Antibody Fv variants against a glutaredoxin domain-containing protein

Target, a glutaredoxin domain-containing protein from Acidobacteriota: MSADEREPTTRRSDATERVPVTLYVVPGCPLCAQARAWLKQHRVSYVERDVANDFGALRTMYRLTRQPLVPVFERAGRALVRPSAQELTEFLL

Starting Fv, with heavy chain (HC) and light chain (LC) each numbered sequentially: VH: QVQLLESGGGLVQPGRSLRLSCAASGFTFSDQYMHWVRQPPGKGLEWVSGSSGSGSTTVYADSVKGRFTISRDSAKNSLHLQMNSLRVEDTALYYCAKDGFGGGFGGPGFIFFDIWGQGTMVTVSS VL: AIRMTQSPSSLSASVGDRVTITCRASQSISEKLNWYQQKPGKAPNLLIYAADLLMSGVPSRFSGSGSGTDFTLTISSLQPEDFATYYCQQGKSTPATFGGGTKVEIK

Computed backbone of the complex, before any changes:
């Protein structure tokens, strides 16, 4: 995965903490834009997958959540659908 | 508990106007692409129009372009369809429908309708 | 616009029968094909999106298959509540277009 090409922070984590966050989105999605802003504000590395145009991503999201709603935040096989900021903090920070 | 409720249908003469409304509840309306789909009595389904969550992107079927205007009122969680210059062939049950992803008009996308209202009947007859 | 040809237009079947409905697109729509069920006097209800993904709460006797131009909806063992009209719909581009429908009737 290509999650760690940025200038590194001074903080190092164990191998499980290096698993990238995946953000599942569709084009033109306002909630997806808010999700990106949250991840950038909190300096969380992530990769995006467009589920409207990548059916491998859509099937992966379907297996995780069983619903078509975006955005979805995923890390190490666990996923949250349209989470609150509190839920995101507990999940990723 | 997501619900869509259409209103504003009725019987009108050709050339007249109607304004349809769709009240939404159970979801954050401002984030959802919304559509109008119609069904003439005893016939199949025809997509009419769609609007992005902000209302900044709107699209129309060729058959209604220039006559119909889709709009939304975020304060009231409502979707509207202004129908001008009505024709007999506009006679249909008009459904309000939610886009399944909540987006997809800003670029390559995938359109499906996961929640539907019960429809409001528009009859255009002399 | 992408035309959707759905067949058959109607069929008669008994409870317990396996039912197959087909839908053909006039050009490739990849997997962007959806299936709806509509009962008399009711709004359409989404059953399947992206050719084969079941909506939450849809019974597993419903399945979809296909890619490109040719798609199939299957009901493995028809139940009394499945007598309805079924529509396919392409979601690749606007205008979104529907098949003509398949009315599934008793006997």
């Amino acid at each position: 995965m290509s999650a760690d090409e940025r200038e590194p922070t001074t903080r190092r984590s164990d191998a499980t903490e290096r698993v990238p966050v995946t953000l599942y989105v569709v084009p033109g999605c306002p909630l997806c834009a808010q999700a990106r802003a949250w991840l950038k504000q909190h300096r969380v590395s992530y990769v995006e997958r467009d589920v409207a145009n990548d059916f491998g991503a859509l099937r992966t999201m379907y297996r995780l959540t069983r619903q078509p709603l975006v955005p979805v935040f995923e890390r190490a096989g666990r996923a949250l659908v349209r989470p609150s900021a509190q839920e995101l903090t507990e999940f990723l920070l | 508990q997501v619900q869509l409720l259409e209103s504003g249908g009725g019987l009108v003469q050709p050339g007249r106007s109607l304004r349809l409304s769709c009240a939404a509840s159970g979801f954050t309306f401002s984030d959802q692409y919304m559509h109008w789909v119609r069904q003439p009595p005893g016939k199949g389904l025809e997509w009419v129009s769609g609007s992005s969550g902000s209302g900044s992107t709107t699209v129309y079927a060729d058959s209604v372009k220039g006559r119909f205007t889709i709009s939304r009122d975020s304060a009231k969680n409502s979707l509207h369809l202004q129908m001008n210059s009505l024709r007999v062939e506009d006679t249909a049950l008009y459904y309000c429908a939610k886009d399944g992803f909540g987006g997809g008009f800003g670029g390559p996308g995938f359109i499906f309708f996961d929640i539907w209202g019960q429809g409001t009947m528009v009859t255009v007859s002399s | 616009a992408i035309r959707m040809t759905q067949s058959p237009s109607s069929l008669s079947a008994s409870v317990g029968d396996r039912v197959t409905i087909t839908c053909r697109a006039s050009q490739s729509i990849s997997e962007k094909l959806n299936w709806y069920q509509q009962k008399p006097g009711k709004a359409p209800n989404l059953l399947i999106y992206a050719a084969d993904l079941l909506m939450s709460g849809v019974p597993s006797r419903f399945s979809g298959s296909g890619s490109g131009t040719d798609f199939t909806l299957t009901i493995s063992s028809l139940q009394p509540e499945d007598f309805a009209t079924y529509y396919c719909q392409q979601g690749k581009s606007t205008p979104a277009t529907f098949g003509g429908g398949t009315k599934v009737e008793i006997k």

All structures and binding effects were computed, not measured.

(1) Variant HC Y33K/F110L gave a large loss in predicted affinity. In the starting Fv, HC Tyr33 (CDR-H1) grazed target Gly28, and HC Phe110 (CDR-H3) rested against target Ala52. The variant could not be placed reliably on the target, so its contacts did not reveal which lost ring mattered. The starting Fv remained the working design.

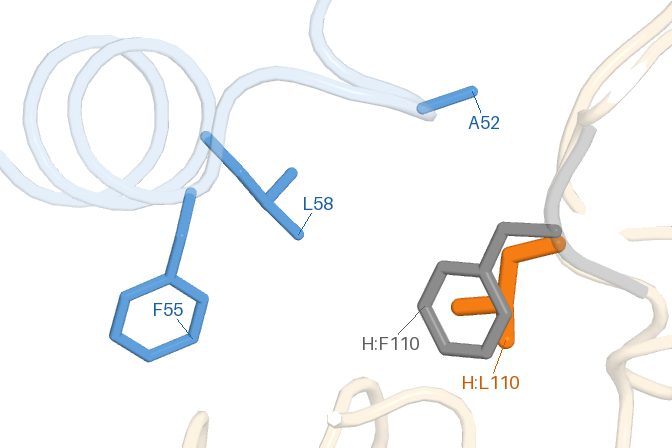
HC F110L with target Ala52, Phe55 and Leu58, showing the old side chain in gray, the new one in orange and target residues in blue. Each close-up shows one of several predicted models, with close polar atoms joined by dashes; only those that persist from model to model count as bonds in the text.

(2) Carrying HC G103L/F110L, the binder was predicted to bind far worse than the working design. HC Gly103 in CDR-H3 had skimmed target Val26, Pro27 and Gly28, and its replacement leaned on Pro27. HC Pro108 gained contact with target Asn53, but HC Leu110 found no stable partner and HC Phe101 lost target Ala52. Either substitution may have shifted the loop, and neither was kept.

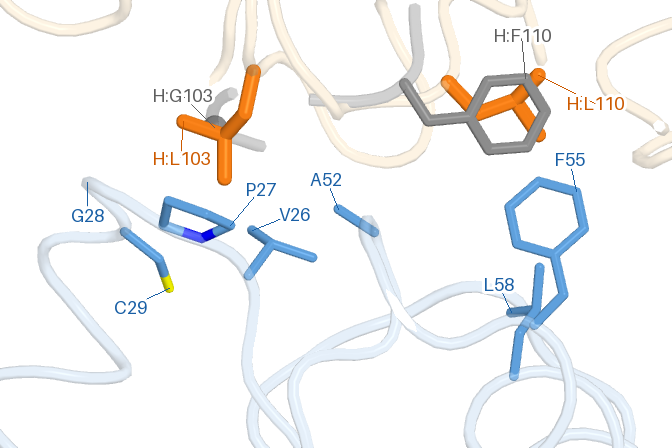
HC G103L/F110L with target Val26 to Cys29, Ala52 and Phe55.

(3) HC D31N with LC L53Q greatly weakened the modelled interaction. HC Asp31 (CDR-H1) had lain against target Leu31, and LC Leu53 (CDR-L2) against target Leu58 and Tyr62. No dependable complex emerged. A polar amide probably suited that hydrophobic helix face poorly, although its effect could not be separated from the loss of the HC charge.

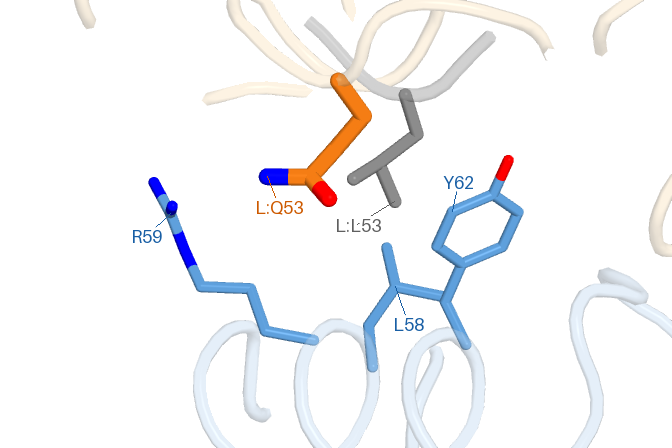
LC L53Q with target Leu58, Arg59 and Tyr62.

(4) Against the working design, HC F110L with LC Y49W was predicted to make a poorer binder. The framework residue LC Tyr49 had contacted target Tyr62 and Pro68. The larger tryptophan kept both and reached target Leu58, while the LC Leu54 backbone gained a hydrogen bond to target Arg66. However, HC Leu110 only brushed target Ala52, which HC Phe101 again lost. Looser CDR-H3 packing may have outweighed the additions.

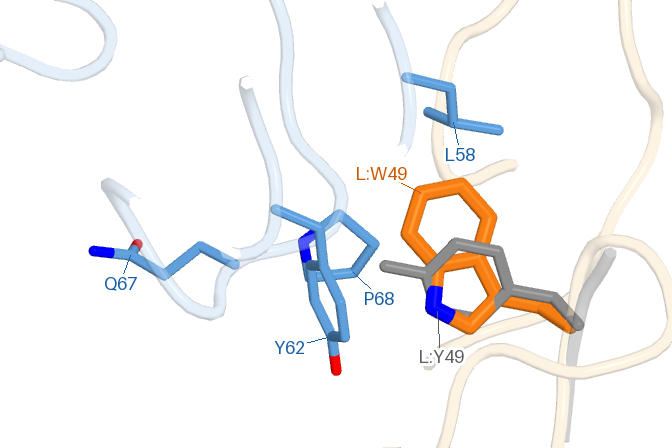
LC Y49W with target Leu58, Tyr62, Gln67 and Pro68.

(5) For the binder carrying LC L53I, computed association was strongly disfavored relative to the working design. LC Leu53 had fitted against target Leu58 and Tyr62, whereas the variant had no credible binding arrangement. Isoleucine matches leucine in size and is also hydrophobic, but branches closer to the backbone, so this single substitution suggested that shape mattered here.

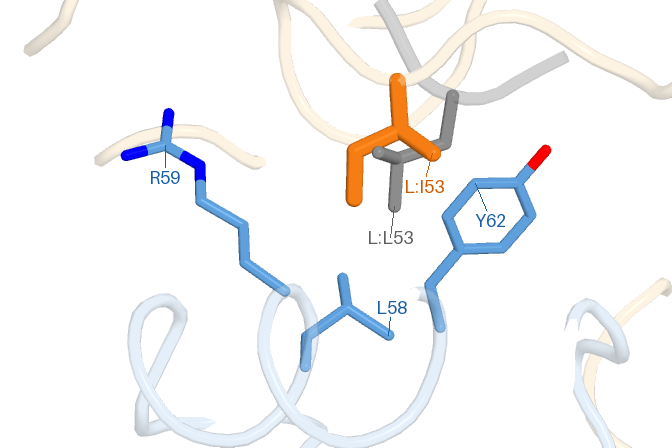
LC L53I with target Leu58, Arg59 and Tyr62.

(6) Variant LC D52K gave a loss in predicted affinity. LC Asp52 in CDR-L2 had formed a salt bridge with target Arg59, and the lysine made no lasting contact. HC Phe110 picked up target Phe55, but that apparently did not compensate for reversing the charge opposite the arginine.

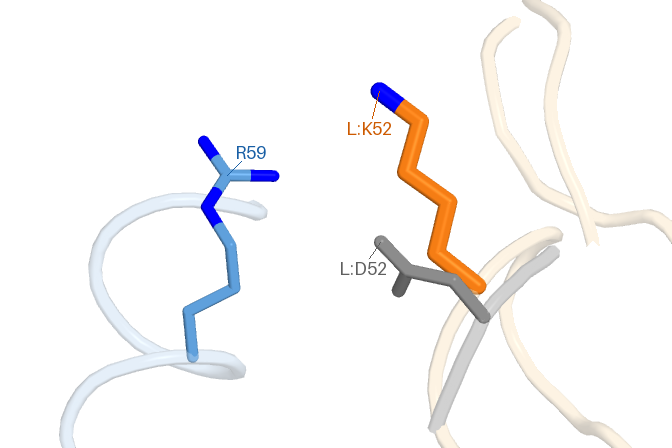
LC D52K with target Arg59.

(7) Carrying LC K32L/D52E, the binder was expected to bind much worse than the working design. LC Lys32 (CDR-L1) had lain against target Phe55, and LC Asp52 had paired with target Arg59. Leucine removed a positive charge, while glutamate kept a negative one on a longer side chain. The modelled complex was too uncertain to show which change was responsible.

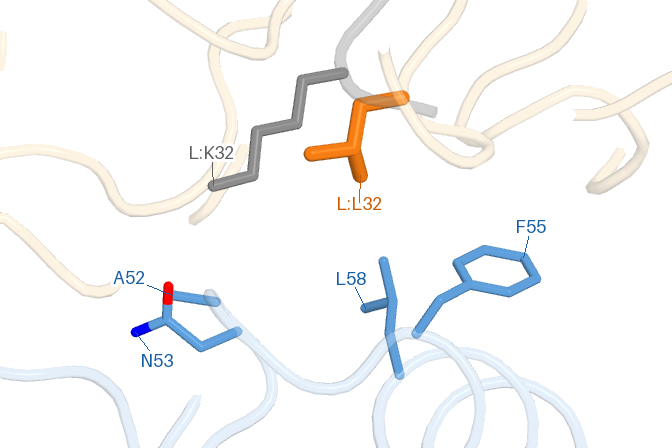
LC K32L with target Ala52, Asn53, Phe55 and Leu58.

(8) HC Y33K with LC L53G sharply weakened the predicted interaction. The variant had no trustworthy placement. Glycine removed the side chain that had covered target Leu58 and Tyr62, whereas HC Tyr33 had only skirted target Gly28. The result was consistent with a need for LC Leu53, though this pair did not isolate it.

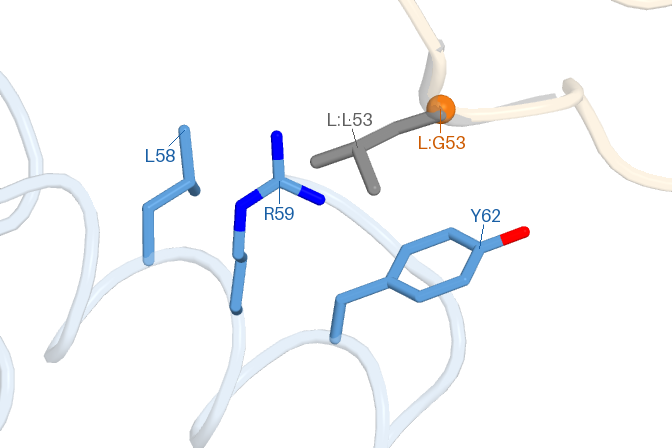
LC L53G, laid onto the earlier design's pose, with target Leu58, Arg59 and Tyr62.

(9) Against the working design, HC P108S was predicted to make a better binder. HC Pro108 in CDR-H3 had made only glancing contact with target Pro27 and Asn53. The serine hydrogen-bonded to Asn53 through its own backbone, and HC Phe110 gained packing against target Phe55. Proline restricts the backbone and lacks an amide hydrogen, so removing it plausibly let the loop settle against the target. This variant became the working design.

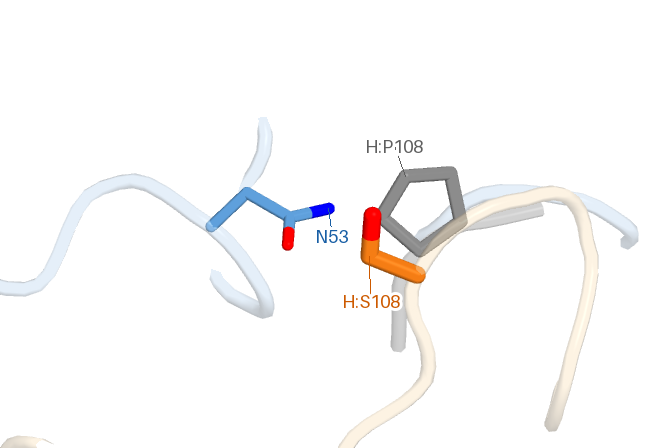
HC P108S with target Asn53.

(10) For the binder carrying HC F112I with LC E31K, predicted association was favored over the working design. The local contacts did not explain this. HC Ile112 (CDR-H3) retained little of the phenylalanine's packing against target Pro68. LC Lys31 (CDR-L1) stayed on target Phe55 but replaced a salt bridge to target Arg59 with a nearby like charge. Elsewhere, HC Gln32 gained a hydrogen bond to target Arg82, and HC Tyr33 bonded to the target Gly28 backbone and met Pro30, while HC Phe101 lost target Ala52. The benefit may have come from a reseating of the HC. Both substitutions were carried forward.

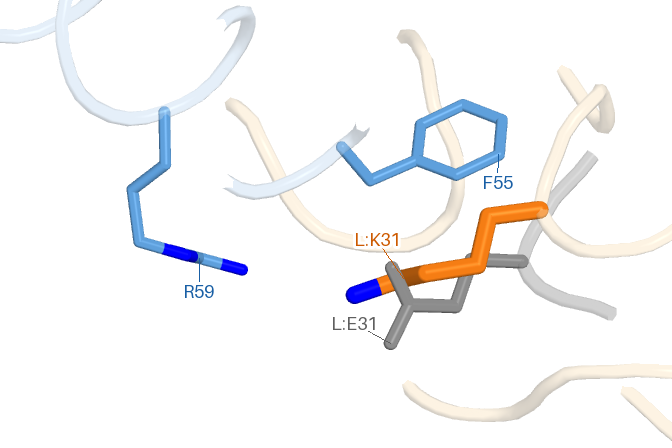
LC E31K with target Phe55 and Arg59.

(11) The variant combining HC G102W and LC Y49R gave a large loss in computed affinity. HC Gly102 (CDR-H3) had lightly touched target Cys29, Pro30 and Arg82, and LC Tyr49 had covered target Tyr62 and Pro68. No reliable complex was obtained. Tryptophan may have crowded the loop, or arginine may have been a poor replacement for a ring against that largely nonpolar patch.

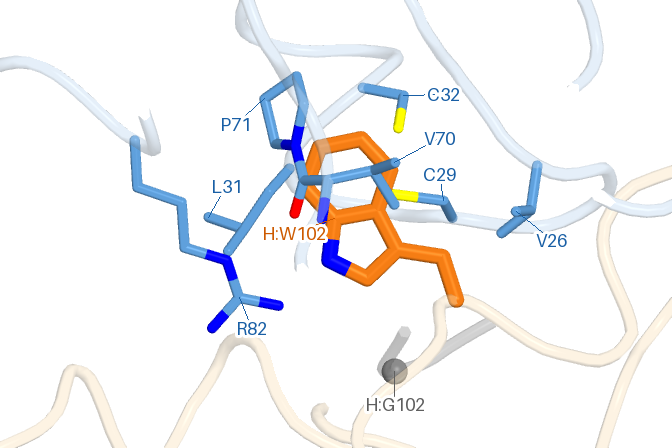
HC G102W, laid onto the earlier design's pose, with target Val26, Cys29, Leu31, Val70 and Arg82.

(12) Carrying HC G100F and LC S56M, the binder was predicted to bind far worse than the working design. HC Gly100 (CDR-H3) had bordered target Pro68, Leu69 and Arg82, and LC Ser56 (CDR-L2) had grazed target Arg66. The new side chains packed against Pro68 and Arg66 respectively, and LC Tyr49 reached target Leu58. However, HC Gln32 lost its bond to target Arg82 and HC Tyr33 left target Pro30. The added bulk may have displaced CDR-H1, at a cost not offset by parting HC Lys98 from the like-charged Arg82.

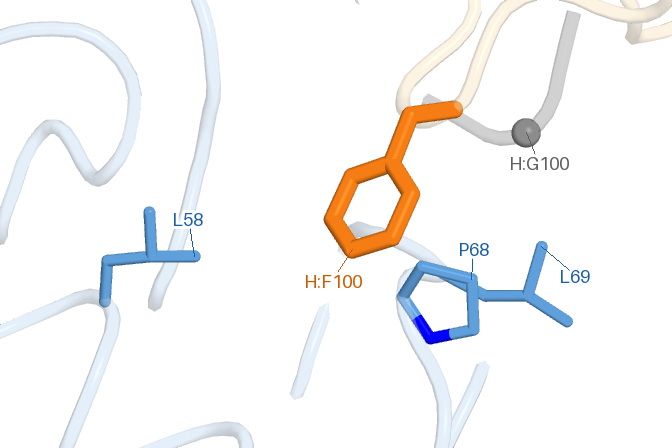
HC G100F with target Leu58, Pro68 and Leu69.

(13) HC Y33G left the predicted strength of the interaction about the same. The tyrosine's hydrogen bond to the target Gly28 backbone and its packing against Pro30 both disappeared. HC Phe101 also lost target Met61, while LC Lys32 gained a hydrogen bond to the target Ala52 backbone. The ring therefore seemed dispensable, or its loss was compensated. The working design was unchanged.

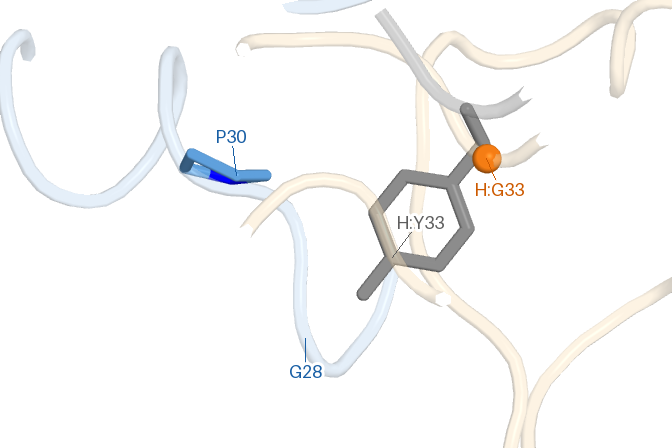
HC Y33G with target Gly28 and Pro30.

(14) Against the working design, HC Y33K/S108R was predicted to yield a better binder. HC Arg108 kept the serine's contact with target Pro27 and its backbone bond to target Asn53, and added a salt bridge to target Asp50. HC Lys33 lost the tyrosine's hold on target Gly28 and Pro30, and LC Lys32 and HC Phe101 changed as in variant 13. That resemblance pointed to the salt bridge as the likelier source of the gain, although S108R was never tested alone. Both substitutions entered the working design.

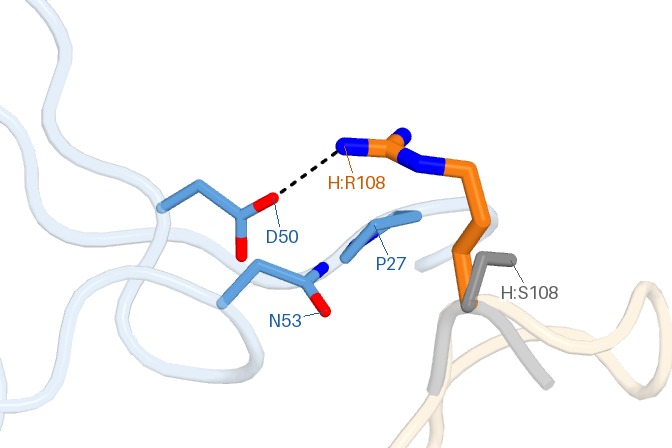
HC S108R with target Pro27, Asp50 and Asn53.

(15) For the binder carrying HC G103N/G104S, modelled association was disfavored relative to the working design. HC Gly103 had run lightly along target Val26 to Cys29, and the asparagine settled against Val26. HC Gly104 had made backbone-to-backbone hydrogen bonds with target Pro27 and Gly28, but the serine lost the bond to Gly28. This stretch of CDR-H3 may have needed glycine's flexibility to follow the target loop.

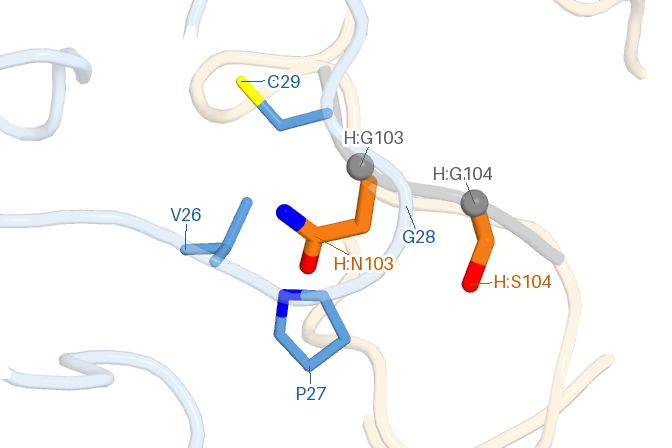
HC G103N/G104S with target Val26, Pro27, Gly28 and Cys29.

(16) Variant HC G100V/G103K gave a large loss in predicted affinity. HC Val100 exchanged the glycine's backbone hydrogen bond to target Arg82 for packing against target Pro68. HC Lys103 pressed on target Gly28, previously only brushed, and HC Asp31 gained target Pro30, but HC Gly104 lost its backbone bond to target Pro27. New side-chain contacts again seemed a poor trade for backbone hydrogen bonds, and the variant was dropped.

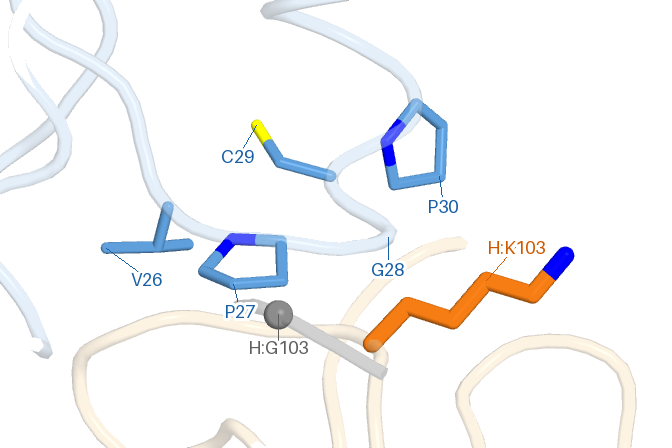
HC G103K with target Val26 to Pro30.

The best design overall was variant 14, which carried HC Y33K/P108R/F112I and LC E31K and was predicted to bind far better than the starting Fv, with a confidently modelled interface.

Final sequence: VH: QVQLLESGGGLVQPGRSLRLSCAASGFTFSDQKMHWVRQPPGKGLEWVSGSSGSGSTTVYADSVKGRFTISRDSAKNSLHLQMNSLRVEDTALYYCAKDGFGGGFGGRGFIIFDIWGQGTMVTVSS VL: AIRMTQSPSSLSASVGDRVTITCRASQSISKKLNWYQQKPGKAPNLLIYAADLLMSGVPSRFSGSGSGTDFTLTISSLQPEDFATYYCQQGKSTPATFGGGTKVEIK

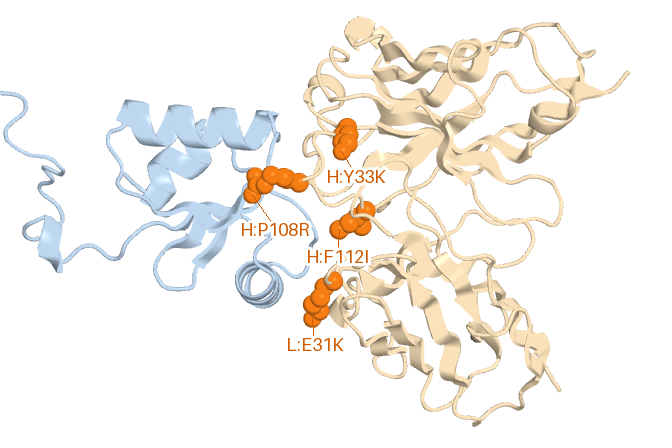
The whole final complex, with the target in pale blue, the binder in pale orange and side chains that differ from the start as orange spheres.

On the target helix, the predictions favored leucine at LC 53 against Leu58 and Tyr62, and aspartate at LC 52 opposite Arg59. Aromatic rings were retained at LC 49 against target Tyr62 and Pro68, at HC 110 against target Ala52 and Phe55, and at HC 101, which was never varied, against target Val26, Val51 and Pro68 to Val70. At HC 108 they favored a backbone able to bond to target Asn53, probably helped by an arginine reaching target Asp50. HC 33 needed no ring.

The predictions argued against reshaping LC Leu53, even to isoleucine, and against a positive charge at LC 52. They also favored keeping glycine at HC 100 and 102 to 104, where the backbone approached target Pro27, Gly28 and Arg82. Every variant that replaced one of these glycines or put leucine at HC 110 fared worse, although each carried a second substitution.